Interviewer: The starting design is a nanobody against an amino acid ABC transporter ATP-binding protein from Bacillota.

The target is: MNDNSSLIVVDDVKKYYNDGEIKALDGVSTDIRKGEVVVIIGPSGSGKSTLLRTLNLLEHPTDGKIIFDGVNLMDKNVNINLHRQKMGMVFQHFNLFPHMTVLKNMTIAPMKLLKKSKEEAEKKAMELLNVVNLADRAEAYPAQLSGGQKQRVAIARSLCMDPEVMLFDEPTSALDPEMVGEVLAVMKDLANQGMTMAVVTHEMAFAREVASRVIFMADGKIVEEGTPSEIFDNPKNERLKQFLSKVI

The nanobody is: QWQLVESGGGLVQAGGSLRLSCTASGFTDNDYIIGWYRQTAGNEREWVAFIYVLGATLYADSVEGRFTISRDNAKNTVYLQMNSLKPEDTAVYYCAATAYDFRRRRDQLYWGQGTPVTVSS

Computed backbone of the complex, before any changes:
Amino acid sequence: MNDNSSLIVVDDVKKYYNDGEIKALDGVSTDIRKGEVVVIIGPSGSGKSTLLRTLNLLEHPTDGKIIFDGVNLMDKNVNINLHRQKMGMVFQHFNLFPHMTVLKNMTIAPMKLLKKSKEEAEKKAMELLNVVNLADRAEAYPAQLSGGQKQRVAIARSLCMDPEVMLFDEPTSALDPEMVGEVLAVMKDLANQGMTMAVVTHEMAFAREVASRVIFMADGKIVEEGTPSEIFDNPKNERLKQFLSKVI
Amino acid sequence: QWQLVESGGGLVQAGGSLRLSCTASGFTDNDYIIGWYRQTAGNEREWVAFIYVLGATLYADSVEGRFTISRDNAKNTVYLQMNSLKPEDTAVYYCAATAYDFRRRRDQLYWGQGTPVTVSS
Repeated sequence: MNDNSSLIVVDDVKKYYNDGEIKALDGVSTDIRKGEVVVIIGPSGSGKSTLLRTLNLLEHPTDGKIIFDGVNLMDKNVNINLHRQKMGMVFQHFNLFPHMTVLKNMTIAPMKLLKKSKEEAEKKAMELLNVVNLADRAEAYPAQLSGGQKQRVAIARSLCMDPEVMLFDEPTSALDPEMVGEVLAVMKDLANQGMTMAVVTHEMAFAREVASRVIFMADGKIVEEGTPSEIFDNPKNERLKQFLSKVI
Repeated sequence: QWQLVESGGGLVQAGGSLRLSCTASGFTDNDYIIGWYRQTAGNEREWVAFIYVLGATLYADSVEGRFTISRDNAKNTVYLQMNSLKPEDTAVYYCAATAYDFRRRRDQLYWGQGTPVTVSS
């Protein structure tokens, strides 16, 4: 592997809680390359969301390194917030400010953090609302939106910061089934446009369709990884086979 | 159940400083937005400062440069350091967070009870 081509390098990362009684991550090494769509799967408690959250240090590793665009984010001399601005993150819940319109939710961070003018920020926000098919909702408040619409706004808001990578932490898990497809369609469009993405999801059809690579985790470790064909059609590890028999 | 408890309000002279604290208790997940609002009598609550999940801070124009929001995840506490206080900063200050309610399977907005701040001229 050529480390100069990697956007994110995960180097022997551990995350322990309760003085080591809980080993949420127990020596994880992988990378994410520019333009790659990496999907992380595994049972509950496998460490998949913990791994995703270490990539931007929302969860601070107990040991190991997270290297983003050549910079070790665990170095105490690093201004982590400047690097985090280059990373979008979409959670299971929406994180929208309830007293702000959709448009204000999308523009406040570009204006305050990127120093964009109101006019420039609003132009970008409207372009991205068109991308997610919500331009007619710019003046709505979050309480007026469905969960699927809220999540599409959350994606568009993250894109307003021009991120180098998008991190998705179970973005459809809280949605009624009829709303899942509209969020996955936005994510598929981003993947097809070459967005670097890391996705924790149970939507195996999404992984088959857009992933460059699938990582299967169990017990805080990477157990198997490969292309969607290798993971879904030719699994080698018995834990993975058992997991797939329950979800496919 | 989420609870937000503010403290640190009081009476202070113009030009002085005050530090507000908001302690969260209940289901502890660090993937929520938390911040401060304030309310003067007869008016709606206005936002003051937020700290994003990833640590980026945002401030209302009226307080930028004077107020600083910070988070101590080990103590489940968010702070608002208020410097160079002015009489127009007089308000009840509320901590607020959006957090996922697993029982209702949706995001909920949670408010603290408020801590009064009075800035005398």

How does it sit?

Designer: All structures and binding outcomes here are computational estimates, with nothing measured. Numbering runs sequentially along each chain, without an antibody scheme.

The binder's Ile33, Phe50 and Tyr52 gather around target Phe97, in a loop. In CDR1, Asp29 and Asp31 form salt bridges with target Arg53. CDR2 reaches the helix carrying target Ile108 and Leu113, while Tyr100 in CDR3 rests against target His93 and Ala174.

Interviewer: What happens with binder Ala56 to Ile and Tyr100 to Phe?

Designer: The pair is expected to help and becomes the parent, the design that further mutants build on. Ala56 only grazes the target, whereas isoleucine lies against target Arg84, Gln85 and Leu113, plausibly filling spare room. Phe100 keeps target His93 and trades Ala174 for Phe94. Either mutation could contribute.

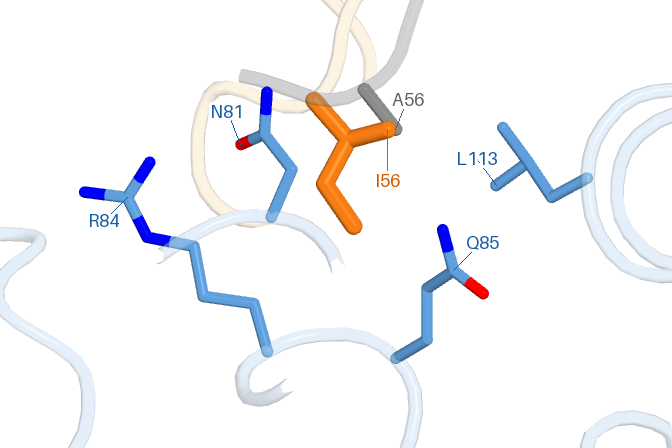
Ala56 to Ile, old side chain gray and new orange, with target Arg84, Gln85 and Leu113 in blue. Dashes in these pictures mark polar contacts in a single prediction; the text follows the consensus of the predictions, so the two can differ.

Interviewer: And Asp31 to Asn with Phe100 to Tyr?

Designer: Little change is expected, so the parent stays. Asn31 still touches target Phe91 but loses a backbone hydrogen bond to Asn95. Tyr100 holds target His93 and lets go of Phe94. Both swaps roughly preserve shape, which may explain the tolerance.

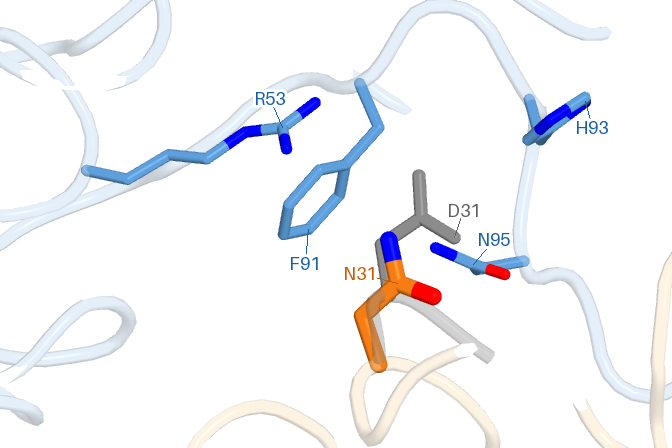
Asp31 to Asn beside target Arg53, Phe91 and Asn95.

Interviewer: What about Ile56 to Thr?

Designer: That is expected to hurt. Threonine gives up target Arg84 and Gln85 and merely brushes Leu113, much as alanine does. This single mutation suggests that the position needs isoleucine's larger nonpolar surface.

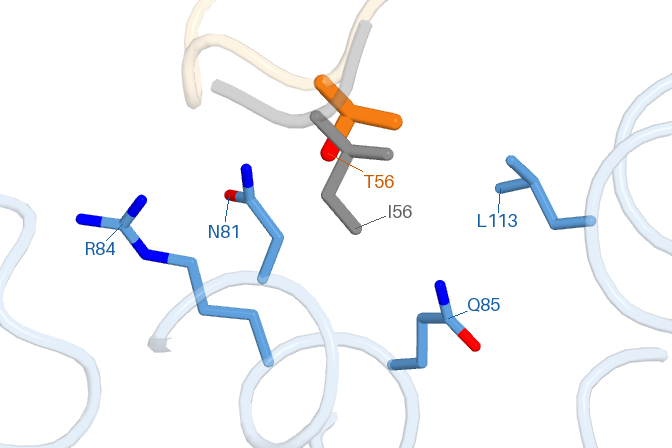
Ile56 to Thr near target Arg84, Gln85 and Leu113.

Interviewer: Tyr52 to Asn with Leu58 to Asn?

Designer: Together they are expected to help, making this the new parent. Asn52 stays against target Phe97. Binder Leu58 leans on target Leu113, while its replacement hydrogen-bonds to target His99 and meets Met100 and Ile108. An amide offers polar pairing that leucine cannot. The binder also shifts, bringing Ile56 onto target Phe97 and Ile108, so the gain may be spread across the interface.

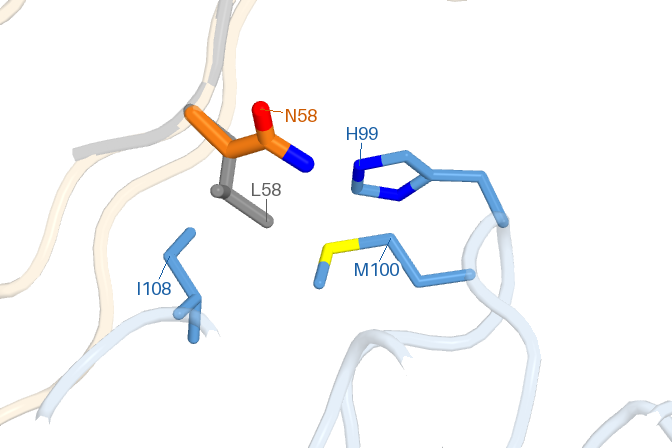
Leu58 to Asn by target His99, Met100 and Ile108, with the old binder overlaid on the new pose.

Interviewer: How about Ile33 to Thr and Phe102 to Gln?

Designer: They are expected to hurt. Ile33 spans target Asn95, Leu96 and Phe97; threonine adds hydrogen bonding to Asn95 but loses Leu96. Phe102 has no stable partner, and glutamine only skims target Gln92. Lost nonpolar packing is a plausible cause, though neither mutation is isolated.

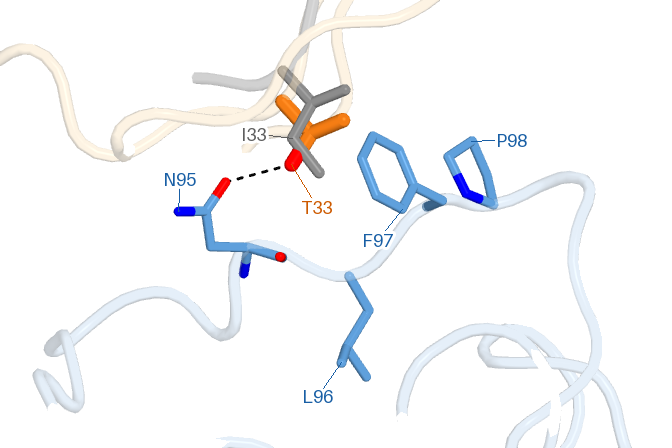
Ile33 to Thr alongside target Asn95, Leu96 and Phe97.

Interviewer: Ile33 to Arg with Phe50 to Tyr?

Designer: This combination is expected to hurt badly. In the parent, both residues touch target Phe97, and Phe50 also meets target His99. The mutant cannot be placed reliably, so its contacts are unknown. A long, charged arginine may fit poorly on this largely nonpolar patch.

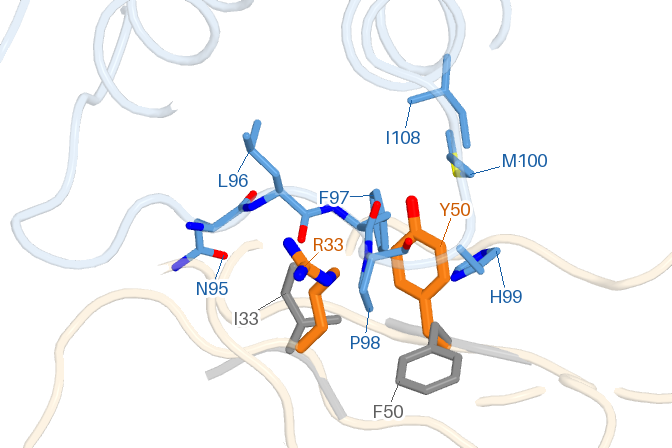
Ile33 to Arg and Phe50 to Tyr, overlaid on the parent's pose, near target Asn95, Phe97 and His99.

Interviewer: What does Arg105 to Met do?

Designer: By itself, it is expected to hurt greatly. This CDR3 arginine forms a salt bridge with target Asp176 and a hydrogen bond to the backbone of target Leu175. Methionine has neither the charge nor the side-chain donors, and hardly reaches target Ala174 and Asp176. Arg105 looks like a polar anchor.

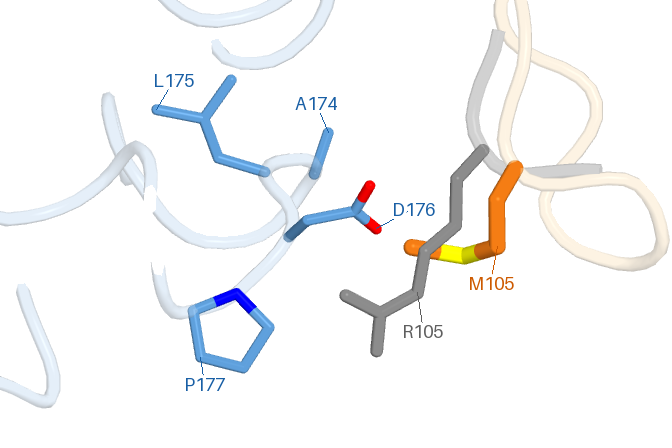
Arg105 to Met facing target Ala174, Leu175 and Asp176.

Interviewer: And Asp31 to Asn with Phe102 to Ser?

Designer: The expected effect is neutral, and the parent stands. Asn31 loses the salt bridge to target Arg53, but keeps Phe91 and hydrogen-bonds to Asn95. Binder position 102 has no lasting contact either way. The charge at 31 seems dispensable.

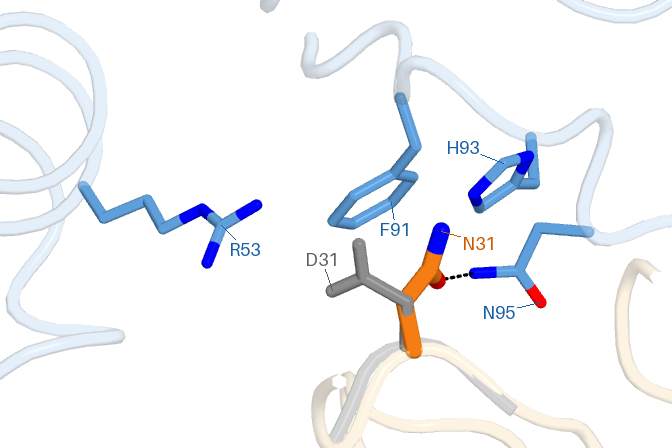
Asp31 to Asn among target Arg53, Phe91, His93 and Asn95.

Interviewer: Ile33 to Trp with Thr57 to Lys?

Designer: These are expected to hurt severely. The parent has Ile33 against the target's Phe97 loop and a backbone hydrogen bond from Thr57 to target Lys112. No dependable arrangement emerges for the mutant. Tryptophan might crowd the loop, or lysine might repel target Lys112, but both are guesses.

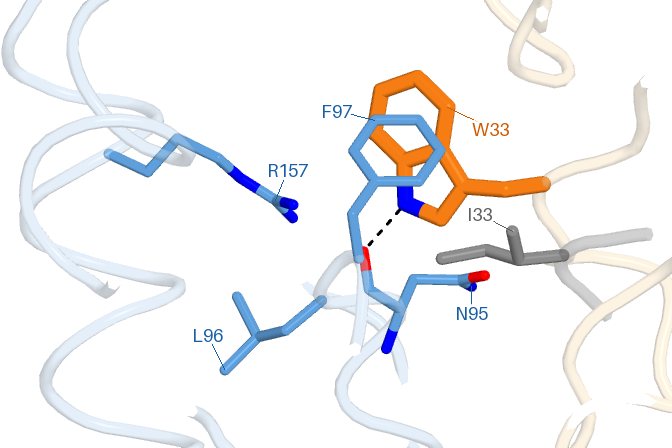
Ile33 to Trp with target Asn95, Leu96, Phe97 and Arg157.

Interviewer: What about Phe100 to Arg?

Designer: It is expected to hurt. The parent's ring sits against target His93, Phe94 and Ala174. Arginine keeps the first two and adds hydrogen bonds to His93 and the Ala174 backbone, but brings positive charge near target Lys150. Repulsion and the cost of shedding water may outweigh those bonds.

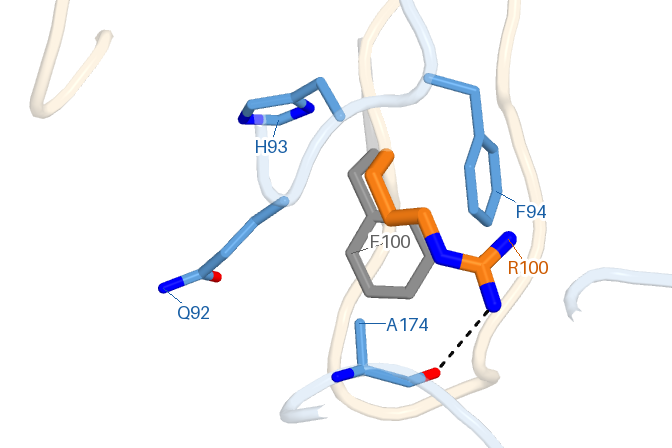
Phe100 to Arg next to target His93, Phe94 and Ala174.

Interviewer: Asp31 to Tyr together with Phe50 to Tyr?

Designer: That pairing is expected to hurt. Tyr31 replaces the salt bridge with hydrogen bonds to target Arg53 and Glu59, and lies against target Leu58 and Phe91. Tyr50 keeps target Phe97 and His99 and adds Pro98. These richer contacts do not explain the decline.

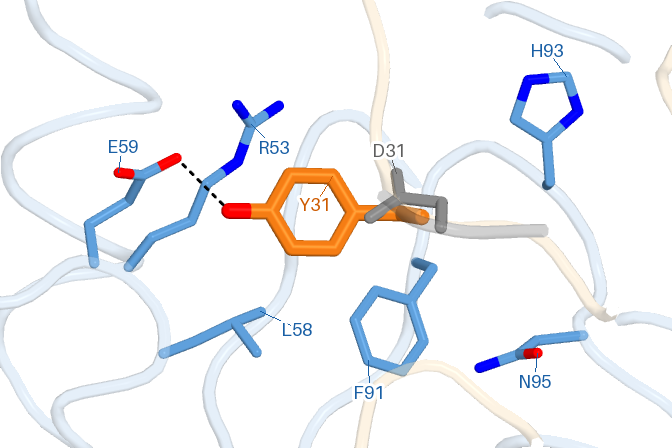
Asp31 to Tyr amid target Arg53, Leu58, Glu59 and Phe91.

Interviewer: How do Asp29 to Pro and Asn58 to Arg fare?

Designer: They are expected to hurt a great deal, leaving the binder's placement uncertain. Asp29 has no persistent contact in the parent, while Asn58 nestles among target His99, Met100 and Ile108. Arginine may be too long there, or proline may distort CDR1.

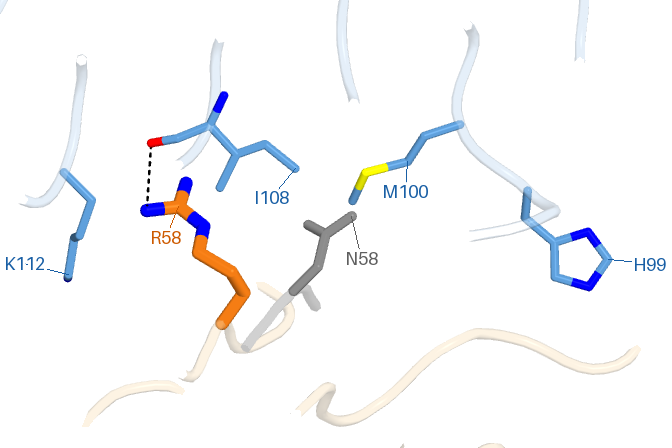
Asn58 to Arg near target His99, Met100, Ile108 and Lys112.

Interviewer: Phe50 to His with Ile51 to Val?

Designer: Those are expected to hurt sharply. Position 50 still meets target Phe97 and His99, and position 51 still grazes Phe97, so the contacts offer no explanation. Histidine may be too polar, or the smaller valine may support CDR2 less well.

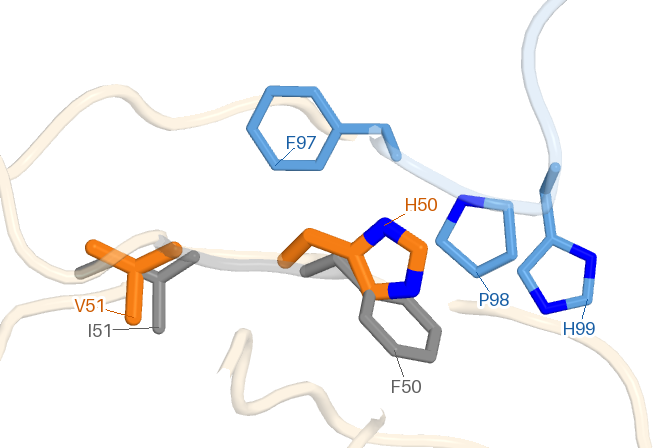
Phe50 to His and Ile51 to Val beside target Phe97, Pro98 and His99.

Interviewer: And Leu54 to Gly?

Designer: This is expected to hurt heavily. Binder Leu54 rests on target Leu58, and glycine holds no contact. Removing the side chain probably costs hydrophobic burial and may also loosen CDR2.

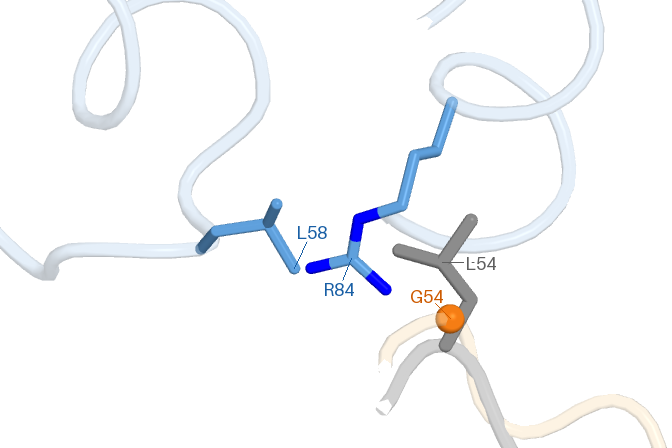
Leu54 to Gly by target Leu58 and Arg84.

Interviewer: What about Thr98 to Tyr?

Designer: That mutation is expected to help and is kept. Threonine scarcely reaches target Pro98, whereas tyrosine settles against it, as binder Phe50 now does too. Aromatic rings pair well with proline, which probably outweighs binder Asp31 coming near the like-charged target Asp169.

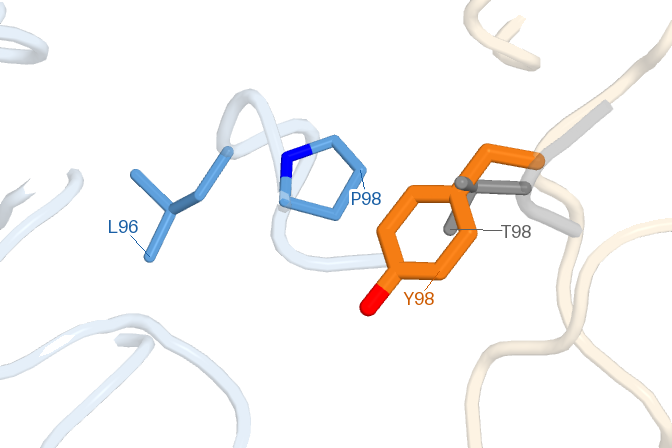
Thr98 to Tyr with target Leu96 and Pro98.

Interviewer: Which design is best overall?

Designer: The one carrying Tyr52 to Asn, Ala56 to Ile, Leu58 to Asn, Thr98 to Tyr and Tyr100 to Phe. Together these are expected to help greatly relative to the start, and the interface is confidently predicted.

Its sequence is: QWQLVESGGGLVQAGGSLRLSCTASGFTDNDYIIGWYRQTAGNEREWVAFINVLGITNYADSVEGRFTISRDNAKNTVYLQMNSLKPEDTAVYYCAAYAFDFRRRRDQLYWGQGTPVTVSS

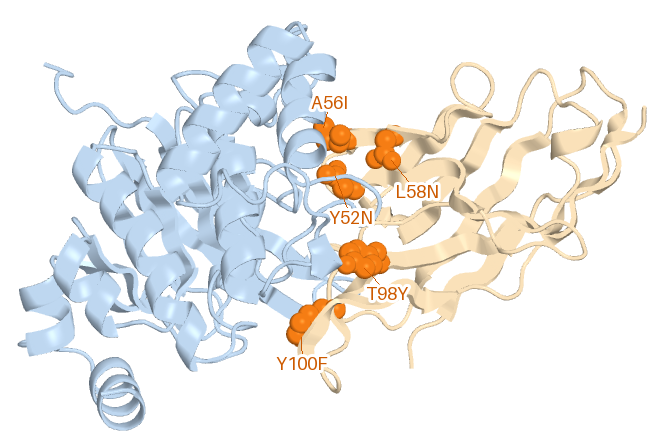
The final complex, target pale blue and binder pale orange, with side chains that differ from the start as orange spheres.

Interviewer: So what does this target want from a binder?

Designer: The predictions favor nonpolar cover over the target loop from Phe91 to Met100: Ile33 and Phe50 around target Phe97, Tyr98 on target Pro98, and an aromatic ring at 100 against target His93. They favor substantial aliphatic side chains at binder positions 54 and 56, asparagines at 52 and 58 as a pair, and Arg105 opposite target Asp176. Binder positions 31 and 102 appear to tolerate asparagine and serine, respectively.

They disfavor shrinking 54 or 56, removing the charge at 105, and placing positive charge at 100. Less certainly, since the mutations come paired, they disfavor polar or bulky replacements at 33, more polar rings at 50, and arginine at 58. Extra hydrogen bonds alone do not ensure better predicted binding.